Biochemist: What surface of the target does this binder cover?

Structural biologist: A patch made mostly of loops, with some helix and strand, on a leucine-rich repeat domain-containing protein from an unclassified Streptomyces.

Biochemist: The target sequence is: MSRLPPTALLATVGNGLLFALDLDGLTAHRLSEVPAHPQVTVLTLSGERPMTIDALRGWEHPYDLDLRSPTAIPPMCAALRQSPQVTSLTVRAGVSEFLGAAVVPSVTTLRLNPFGELQDLGPLPRVFPSLRALRLTPHPRGAAIDPTPLEVLPGLTVDVTGFVEVSGGKGLEVGR

And the starting binder, a nanobody, is: EVQLVESGGGLVQAGGSLRLSCVASGIDLSKYYLAWYRQPPGNERDWVATILGDDLFYADSVKGRFTVSRDNAKNTLYLQMNSLEPEDTATYYCWDSKYYIWGQGTLVTVSS

Co-folded model of the target and the binder:
Amino acid sequence: MSRLPPTALLATVGNGLLFALDLDGLTAHRLSEVPAHPQVTVLTLSGERPMTIDALRGWEHPYDLDLRSPTAIPPMCAALRQSPQVTSLTVRAGVSEFLGAAVVPSVTTLRLNPFGELQDLGPLPRVFPSLRALRLTPHPRGAAIDPTPLEVLPGLTVDVTGFVEVSGGKGLEVGR
Amino acid sequence: EVQLVESGGGLVQAGGSLRLSCVASGIDLSKYYLAWYRQPPGNERDWVATILGDDLFYADSVKGRFTVSRDNAKNTLYLQMNSLEPEDTATYYCWDSKYYIWGQGTLVTVSS
């Protein structure tokens, strides 16, 4: 059996295998430094320590990548471009981090926990041209959201939670 | 409190070198990271480099020419820019992952 890091958990979830890793128990800053589990279909990284998703070699089939820790976005996007099986992505990042990031055509579902930086969603359609579902989770300051830049994405559902004002977004399905 | 203060921009000829500084006091790099971005005239901001823990990451357009380093005693992040090209002309910004704030930027102009 594969060796697990001290703060790792493997569990069956539905028809898939979840691997959860608490980064605060590790010295690694890059996912490539963690032994891969090729049968995993959901990868969850948690903790307050940031990690770079620099490569997904050996993680053959994660279709759901749940990054609850801070993540350096431009390296992650480059790695995801090489891992088209990842279609669902949860990240903890401001939208401005996607400026200059590689295009990731495979992601159709994005859950973004942005801090106070929701005003310019323009980078998202460029980075995620196939996006069909976007969830924006609460931020602490109640910034207004203008989803107008997202109108270029056909069939996009936008789900917004927290203390935010939503304006615009014609041609989008926007939920609260 | 966190303050991001960029300096070191100026006019330089193509092929030249320049070092930018970002004073970034009050940021715990075990939790947070810093990045350099640049905004060419008339264009959107574009990622240049990131420091995360001991790891350094560069955009393809600057690899081999730009180097990020830090001086922990001065709480300062540096961007050493070598072999500068006119396409490197931009306002350079330091950015932090804790407060998602930008400095006021420092202008770099590379003349041919």

Structural biologist: Numbering is sequential along each chain, not by an antibody scheme. All structures and effects here are computed predictions about the interface, not measurements.

Biochemist: The binder's Tyr100, in CDR3, lies against the target's Ala93, Gly94, Glu97 and Phe115. What's Tyr100Phe likely to do to binding?

Structural biologist: Likely diminish it greatly. The mutant has no reliable pose. Only a hydroxyl is removed, so a polar tip may matter near the target's Glu97.

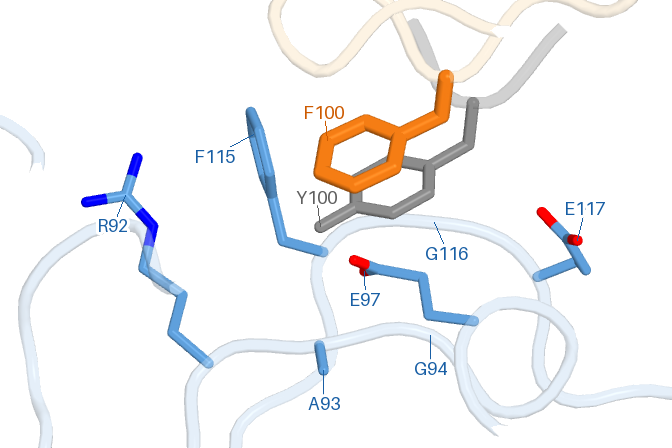
Tyr100Phe, with the old side chain gray, the new one orange, and target residues including Glu97 and Phe115 blue. Dashes in these pictures mark polar contacts in a single prediction; the discussion ignores those that don't recur across predictions.

Biochemist: Asp55, in the binder's CDR2, forms a salt bridge with the target's Arg30. Is the interaction likely to be reinforced by Asp55Glu?

Structural biologist: No, likely undermined. The bridge survives and the binder's Trp47 reaches the target's Pro75, but contacts with the target's Ala93, Gly94 and Leu99 disappear. The longer side chain may shift the binder.

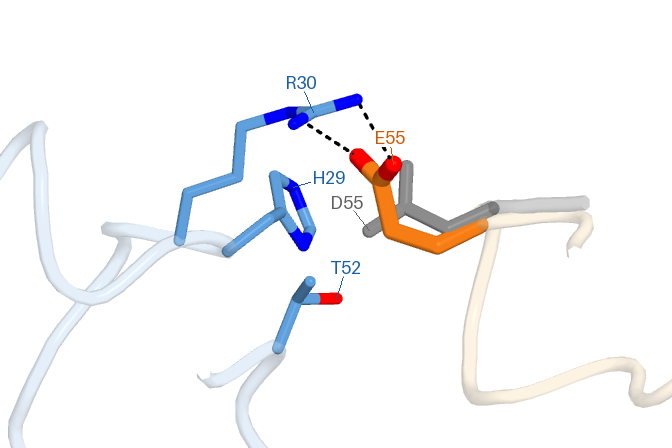
Asp55Glu near the target's His29, Arg30 and Thr52.

Biochemist: The binder's Trp95, in CDR3, rests on the target's Glu97. What's the verdict on Trp95Asn?

Structural biologist: Unfavourable, with weaker binding predicted. Asparagine only grazes the target's Ser96. New contacts elsewhere apparently cannot make up for the broad ring.

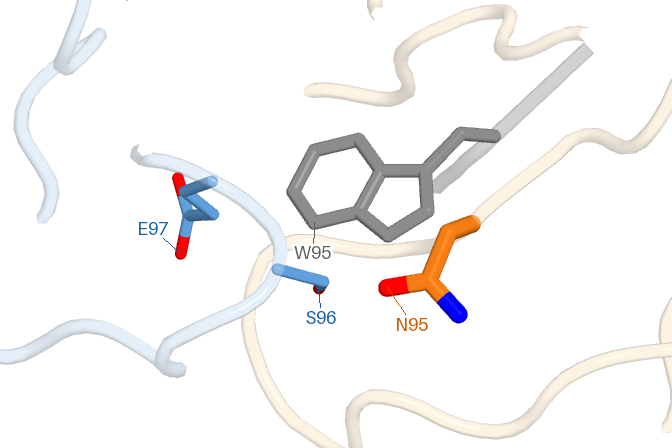
Trp95Asn beside the target's Ser96 and Glu97.

Biochemist: Leu52, in the binder's CDR2, sits against the target's Pro50. Is Leu52Arg likely to strengthen binding?

Structural biologist: No, it probably weakens it severely. No convincing complex emerges. A long, charged side chain presumably replaces leucine's nonpolar contact poorly.

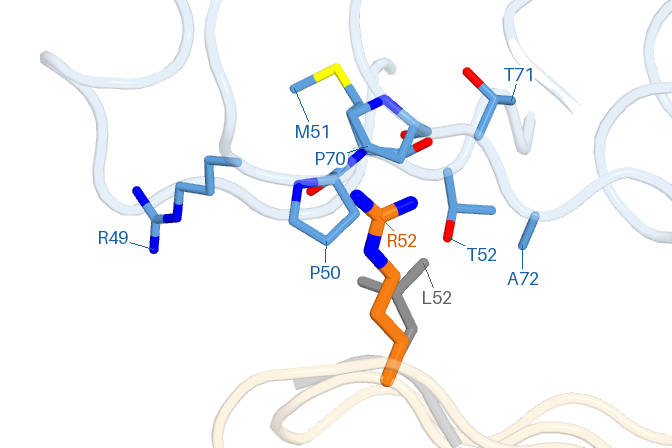
Leu52Arg laid onto the parent's pose, near the target's Arg49, Pro50 and Thr52.

Biochemist: The binder's Gly53, also in CDR2, makes no consistent target contact. Should I expect Gly53Tyr to leave binding intact, or change it?

Structural biologist: Expect a change for the better. The ring meets the target's His29, and the binder's Tyr33 gains a hydrogen bond to the target's Thr52. Tyrosine probably fills unused space. This mutant becomes the parent.

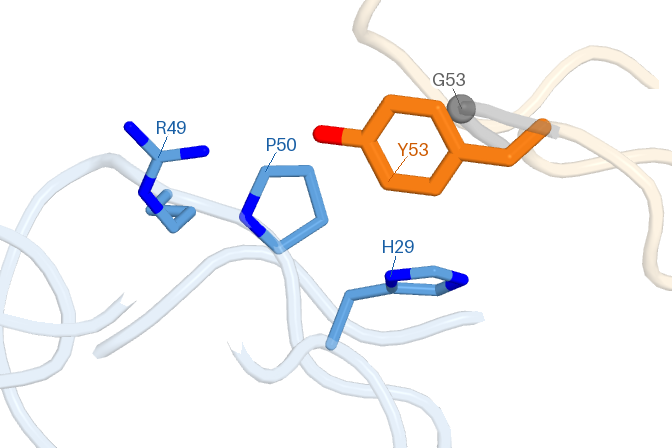
Gly53Tyr with the target's His29, Arg49 and Pro50.

Biochemist: In this parent, the binder's Asp55 still pairs with the target's Arg30. Which direction does binding move with Asp55Glu now?

Structural biologist: Downward again, in the prediction. Glutamate keeps the salt bridge, and no lost contact explains the drop. Aspartate's shorter reach may simply fit better.

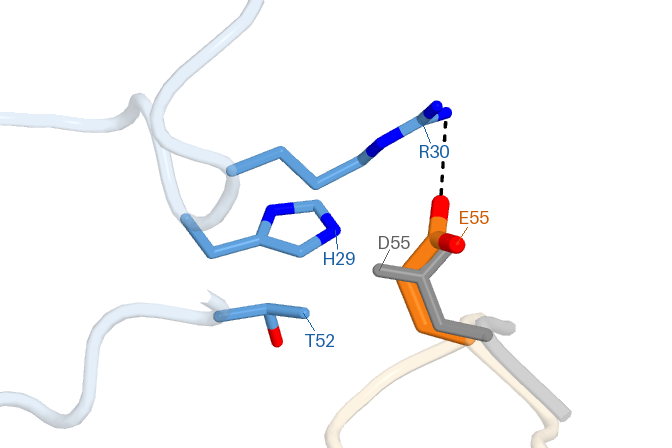
Asp55Glu alongside the target's His29, Arg30 and Thr52.

Biochemist: Back to the binder's Leu52, against the target's Pro50. What's Leu52Pro likely to do?

Structural biologist: Likely diminish binding sharply, with no dependable pose. Proline is nonpolar, but it lacks leucine's reach and may distort CDR2.

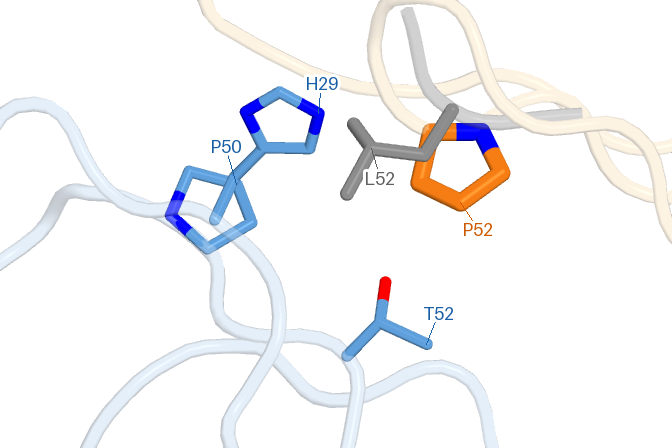
Leu52Pro near the target's His29, Pro50 and Thr52.

Biochemist: Phe57, in the binder's CDR2, touches the target's Thr52 and Pro75. Is the interaction likely to be reinforced by Phe57Tyr?

Structural biologist: Yes, likely reinforced. Tyrosine touches the same residues, so the contacts don't explain the gain. Its hydroxyl may suit the polar surroundings. The parent now carries Gly53Tyr/Phe57Tyr.

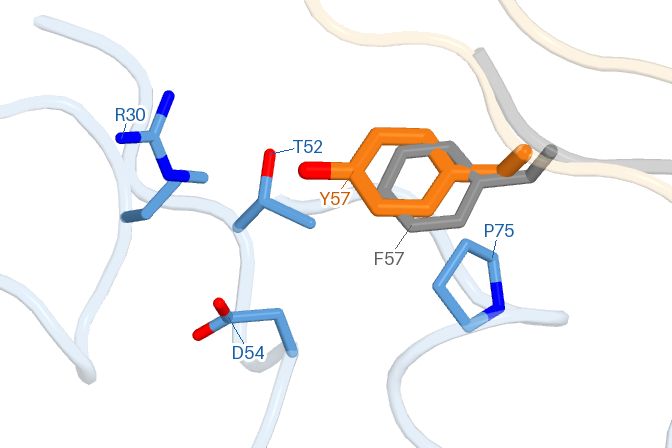
Phe57Tyr among the target's Thr52, Asp54 and Pro75.

Biochemist: With the binder's Tyr57 now on the target's Thr52 and Pro75, what's the verdict on Tyr57Lys?

Structural biologist: Very unfavourable, with much weaker binding predicted and no trustworthy pose. A flexible, charged chain probably cannot replace a flat ring against proline.

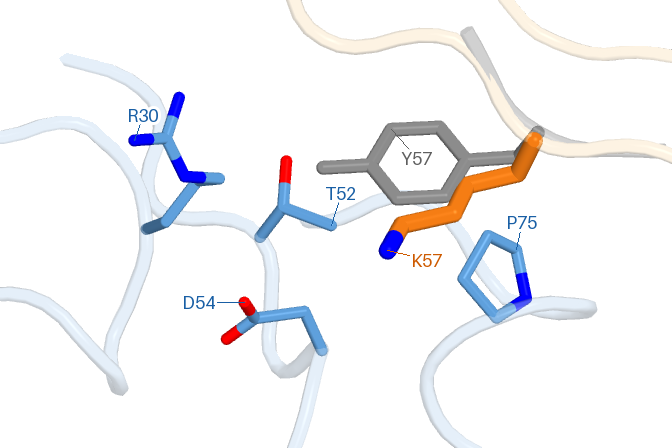
Tyr57Lys laid onto the parent's pose, near the target's Thr52, Asp54 and Pro75.

Biochemist: Tyr33, in the binder's CDR1, contacts the target's Pro50, Pro70, Thr71 and Ala72, and hydrogen-bonds to the target's Thr52, including its backbone. Is Tyr33Leu likely to strengthen binding?

Structural biologist: No, it probably weakens it greatly. Leucine keeps the packing but loses the hydrogen bonds, and new contacts elsewhere don't compensate. Nonpolar bulk alone seems insufficient.

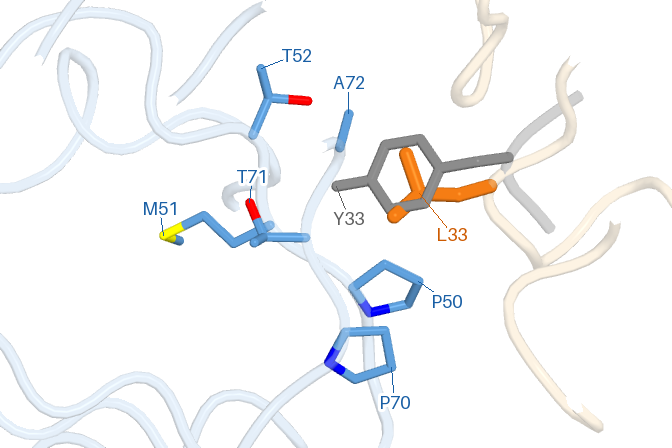
Tyr33Leu among the target's Pro50, Thr52, Pro70, Thr71 and Ala72.

Biochemist: The binder's Asp55 now hydrogen-bonds to the target's His29 as well as pairing with Arg30. Should I expect Asp55Leu to leave binding intact?

Structural biologist: Expect a large change for the worse. Leucine touches both target residues but forms neither bond. It is roughly aspartate's size, which suggests the carboxylate is what counts.

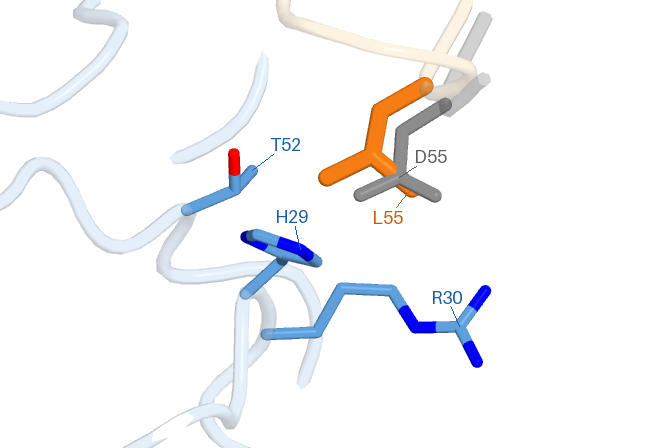
Asp55Leu beside the target's His29 and Arg30.

Biochemist: Which direction does binding move with Tyr57His, where the binder's tyrosine rests on the target's Thr52 and Pro75?

Structural biologist: Downward, as modelled. Histidine keeps both contacts, though its smaller ring may cover them less well. Nearby, the binder's Asp55 switches its hydrogen bond from the target's His29 to Thr52, and the binder's Asp54 takes up His29.

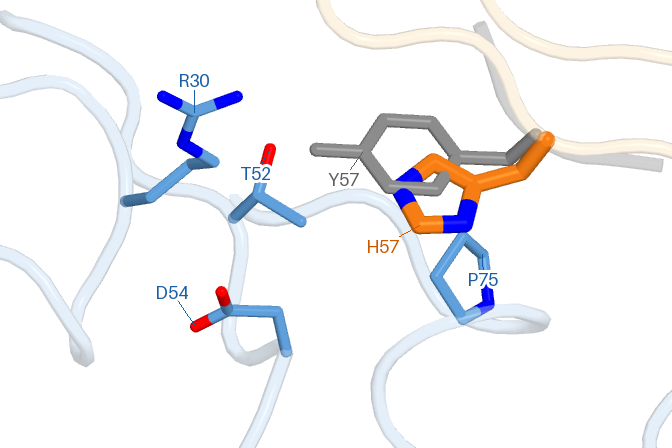
Tyr57His near the target's Thr52 and Pro75.

Biochemist: The binder's Tyr33 lies against both target loops, around Pro50 and Pro70, and bonds to Thr52. What's Tyr33Asn likely to do?

Structural biologist: Likely diminish binding a great deal. Asparagine hydrogen-bonds to the backbone of the target's Thr71 and touches Ala72, but loses both prolines and Thr52. It looks too short to span the loops.

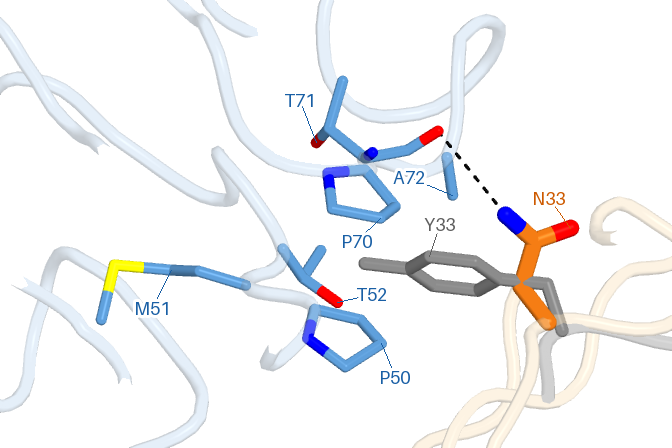
Tyr33Asn with the target's Pro50, Thr52, Thr71 and Ala72.

Biochemist: Is the interaction likely to be reinforced by Tyr33Gln, a longer amide in place of that loop-spanning tyrosine?

Structural biologist: No, likely badly undermined. Glutamine bonds to the backbone of the target's Thr71 and Ala72, yet also misses the prolines and Thr52. Hydrogen bonding without the ring's packing seems inadequate too.

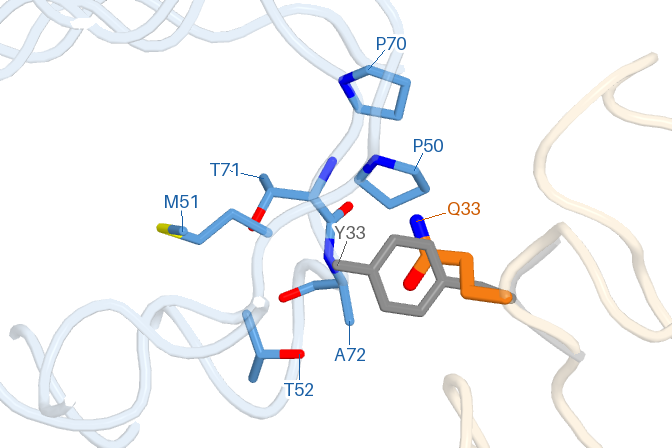
Tyr33Gln with the target's Pro50, Thr52, Thr71 and Ala72.

Biochemist: What's the verdict on Tyr33Arg, again replacing the ring that contacts both loops?

Structural biologist: Strongly unfavourable for predicted binding. Arginine bonds to the target's Thr71 backbone and forms a salt bridge with Glu97, but gives up tyrosine's packing and its bonds to Thr52. The binder's Asp55 also lets go of the target's His29. A new charge pair apparently cannot repay that.

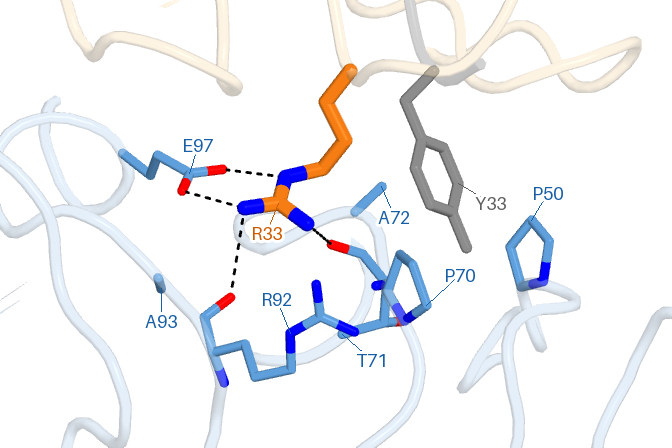
Tyr33Arg near the target's Pro50, Thr71, Ala72 and Glu97.

Biochemist: In the current parent, the binder's Tyr100 touches the target's Glu97 and Phe115. Is Tyr100Lys likely to strengthen binding?

Structural biologist: Yes, likely. Lysine forms a salt bridge with the target's Glu97 while still lying against Phe115. Together with the phenylalanine mutant, this suggests a polar end matters more here than a ring. The replacement joins the parent.

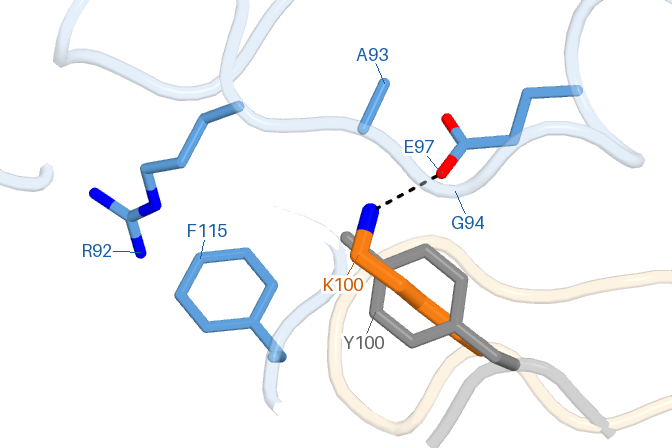
Tyr100Lys with the target's Glu97 and Phe115.

Biochemist: Should I expect Asp55Tyr to leave binding intact, given the binder aspartate's bonds to the target's His29 and Arg30?

Structural biologist: Expect it to become much worse. Tyrosine touches both and hydrogen-bonds to the target's Glu33, but the original bonds are gone. As with leucine, losing the negative charge is the likely cost.

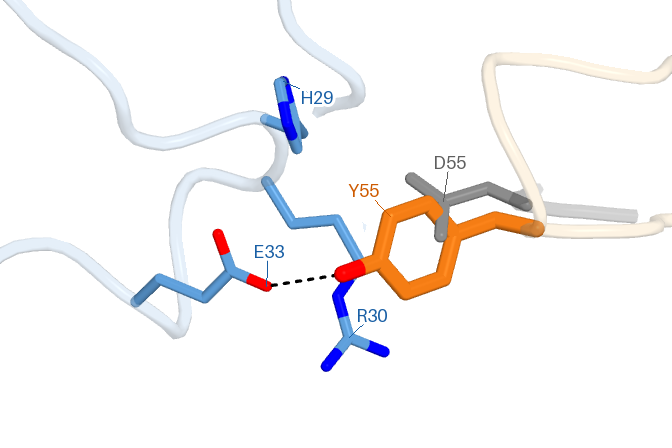
Asp55Tyr near the target's His29, Arg30 and Glu33.

Biochemist: Thr50, in the binder's CDR2, only brushes the target's Ala72. Which direction does binding move with Thr50Asp?

Structural biologist: Steeply downward in the prediction, with no credible pose. So light a contact doesn't explain that, though aspartate may bury a charge with no partner.

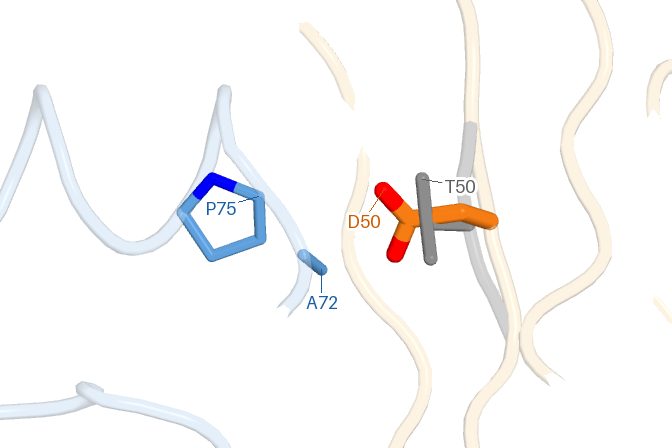
Thr50Asp laid onto the parent's pose, near the target's Ala72 and Pro75.

Biochemist: Which design comes out best overall?

Structural biologist: Gly53Tyr/Phe57Tyr/Tyr100Lys, which has a confidently modelled interface and is predicted to bind far better than the start.

Its sequence is: EVQLVESGGGLVQAGGSLRLSCVASGIDLSKYYLAWYRQPPGNERDWVATILYDDLYYADSVKGRFTVSRDNAKNTLYLQMNSLEPEDTATYYCWDSKYKIWGQGTLVTVSS

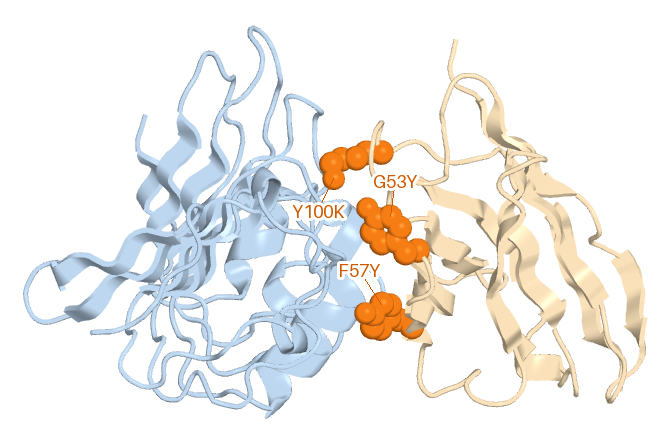
The whole final complex, with the target pale blue, the binder pale orange, and side chains that differ from the start as orange spheres.

Biochemist: So what does this target want from a binder?

Structural biologist: The predictions favor tyrosine at binder position 33, packing between the target's Pro50 and Pro70 loops while hydrogen-bonding to Thr52. In CDR2 they favor Leu52 against the target's Pro50, Tyr53 against its His29, a short, acidic Asp55 for its Arg30, and Tyr57 over its Thr52 and Pro75. In CDR3 they favor the bulk of Trp95 and the positive charge of Lys100, both at the target's Glu97. The framework's Tyr37 and Trp47 add contacts around the target's Leu99 and Pro74, though neither is varied here.

They argue against replacing the binder's Tyr33, lengthening or neutralizing its Asp55, shrinking the rings at 57 and 95, and putting proline at 52 or phenylalanine at 100. Added charge is favored at 100, where lysine finds a partner and keeps its packing, but not as aspartate at 50, arginine at 33 or 52, or lysine at 57.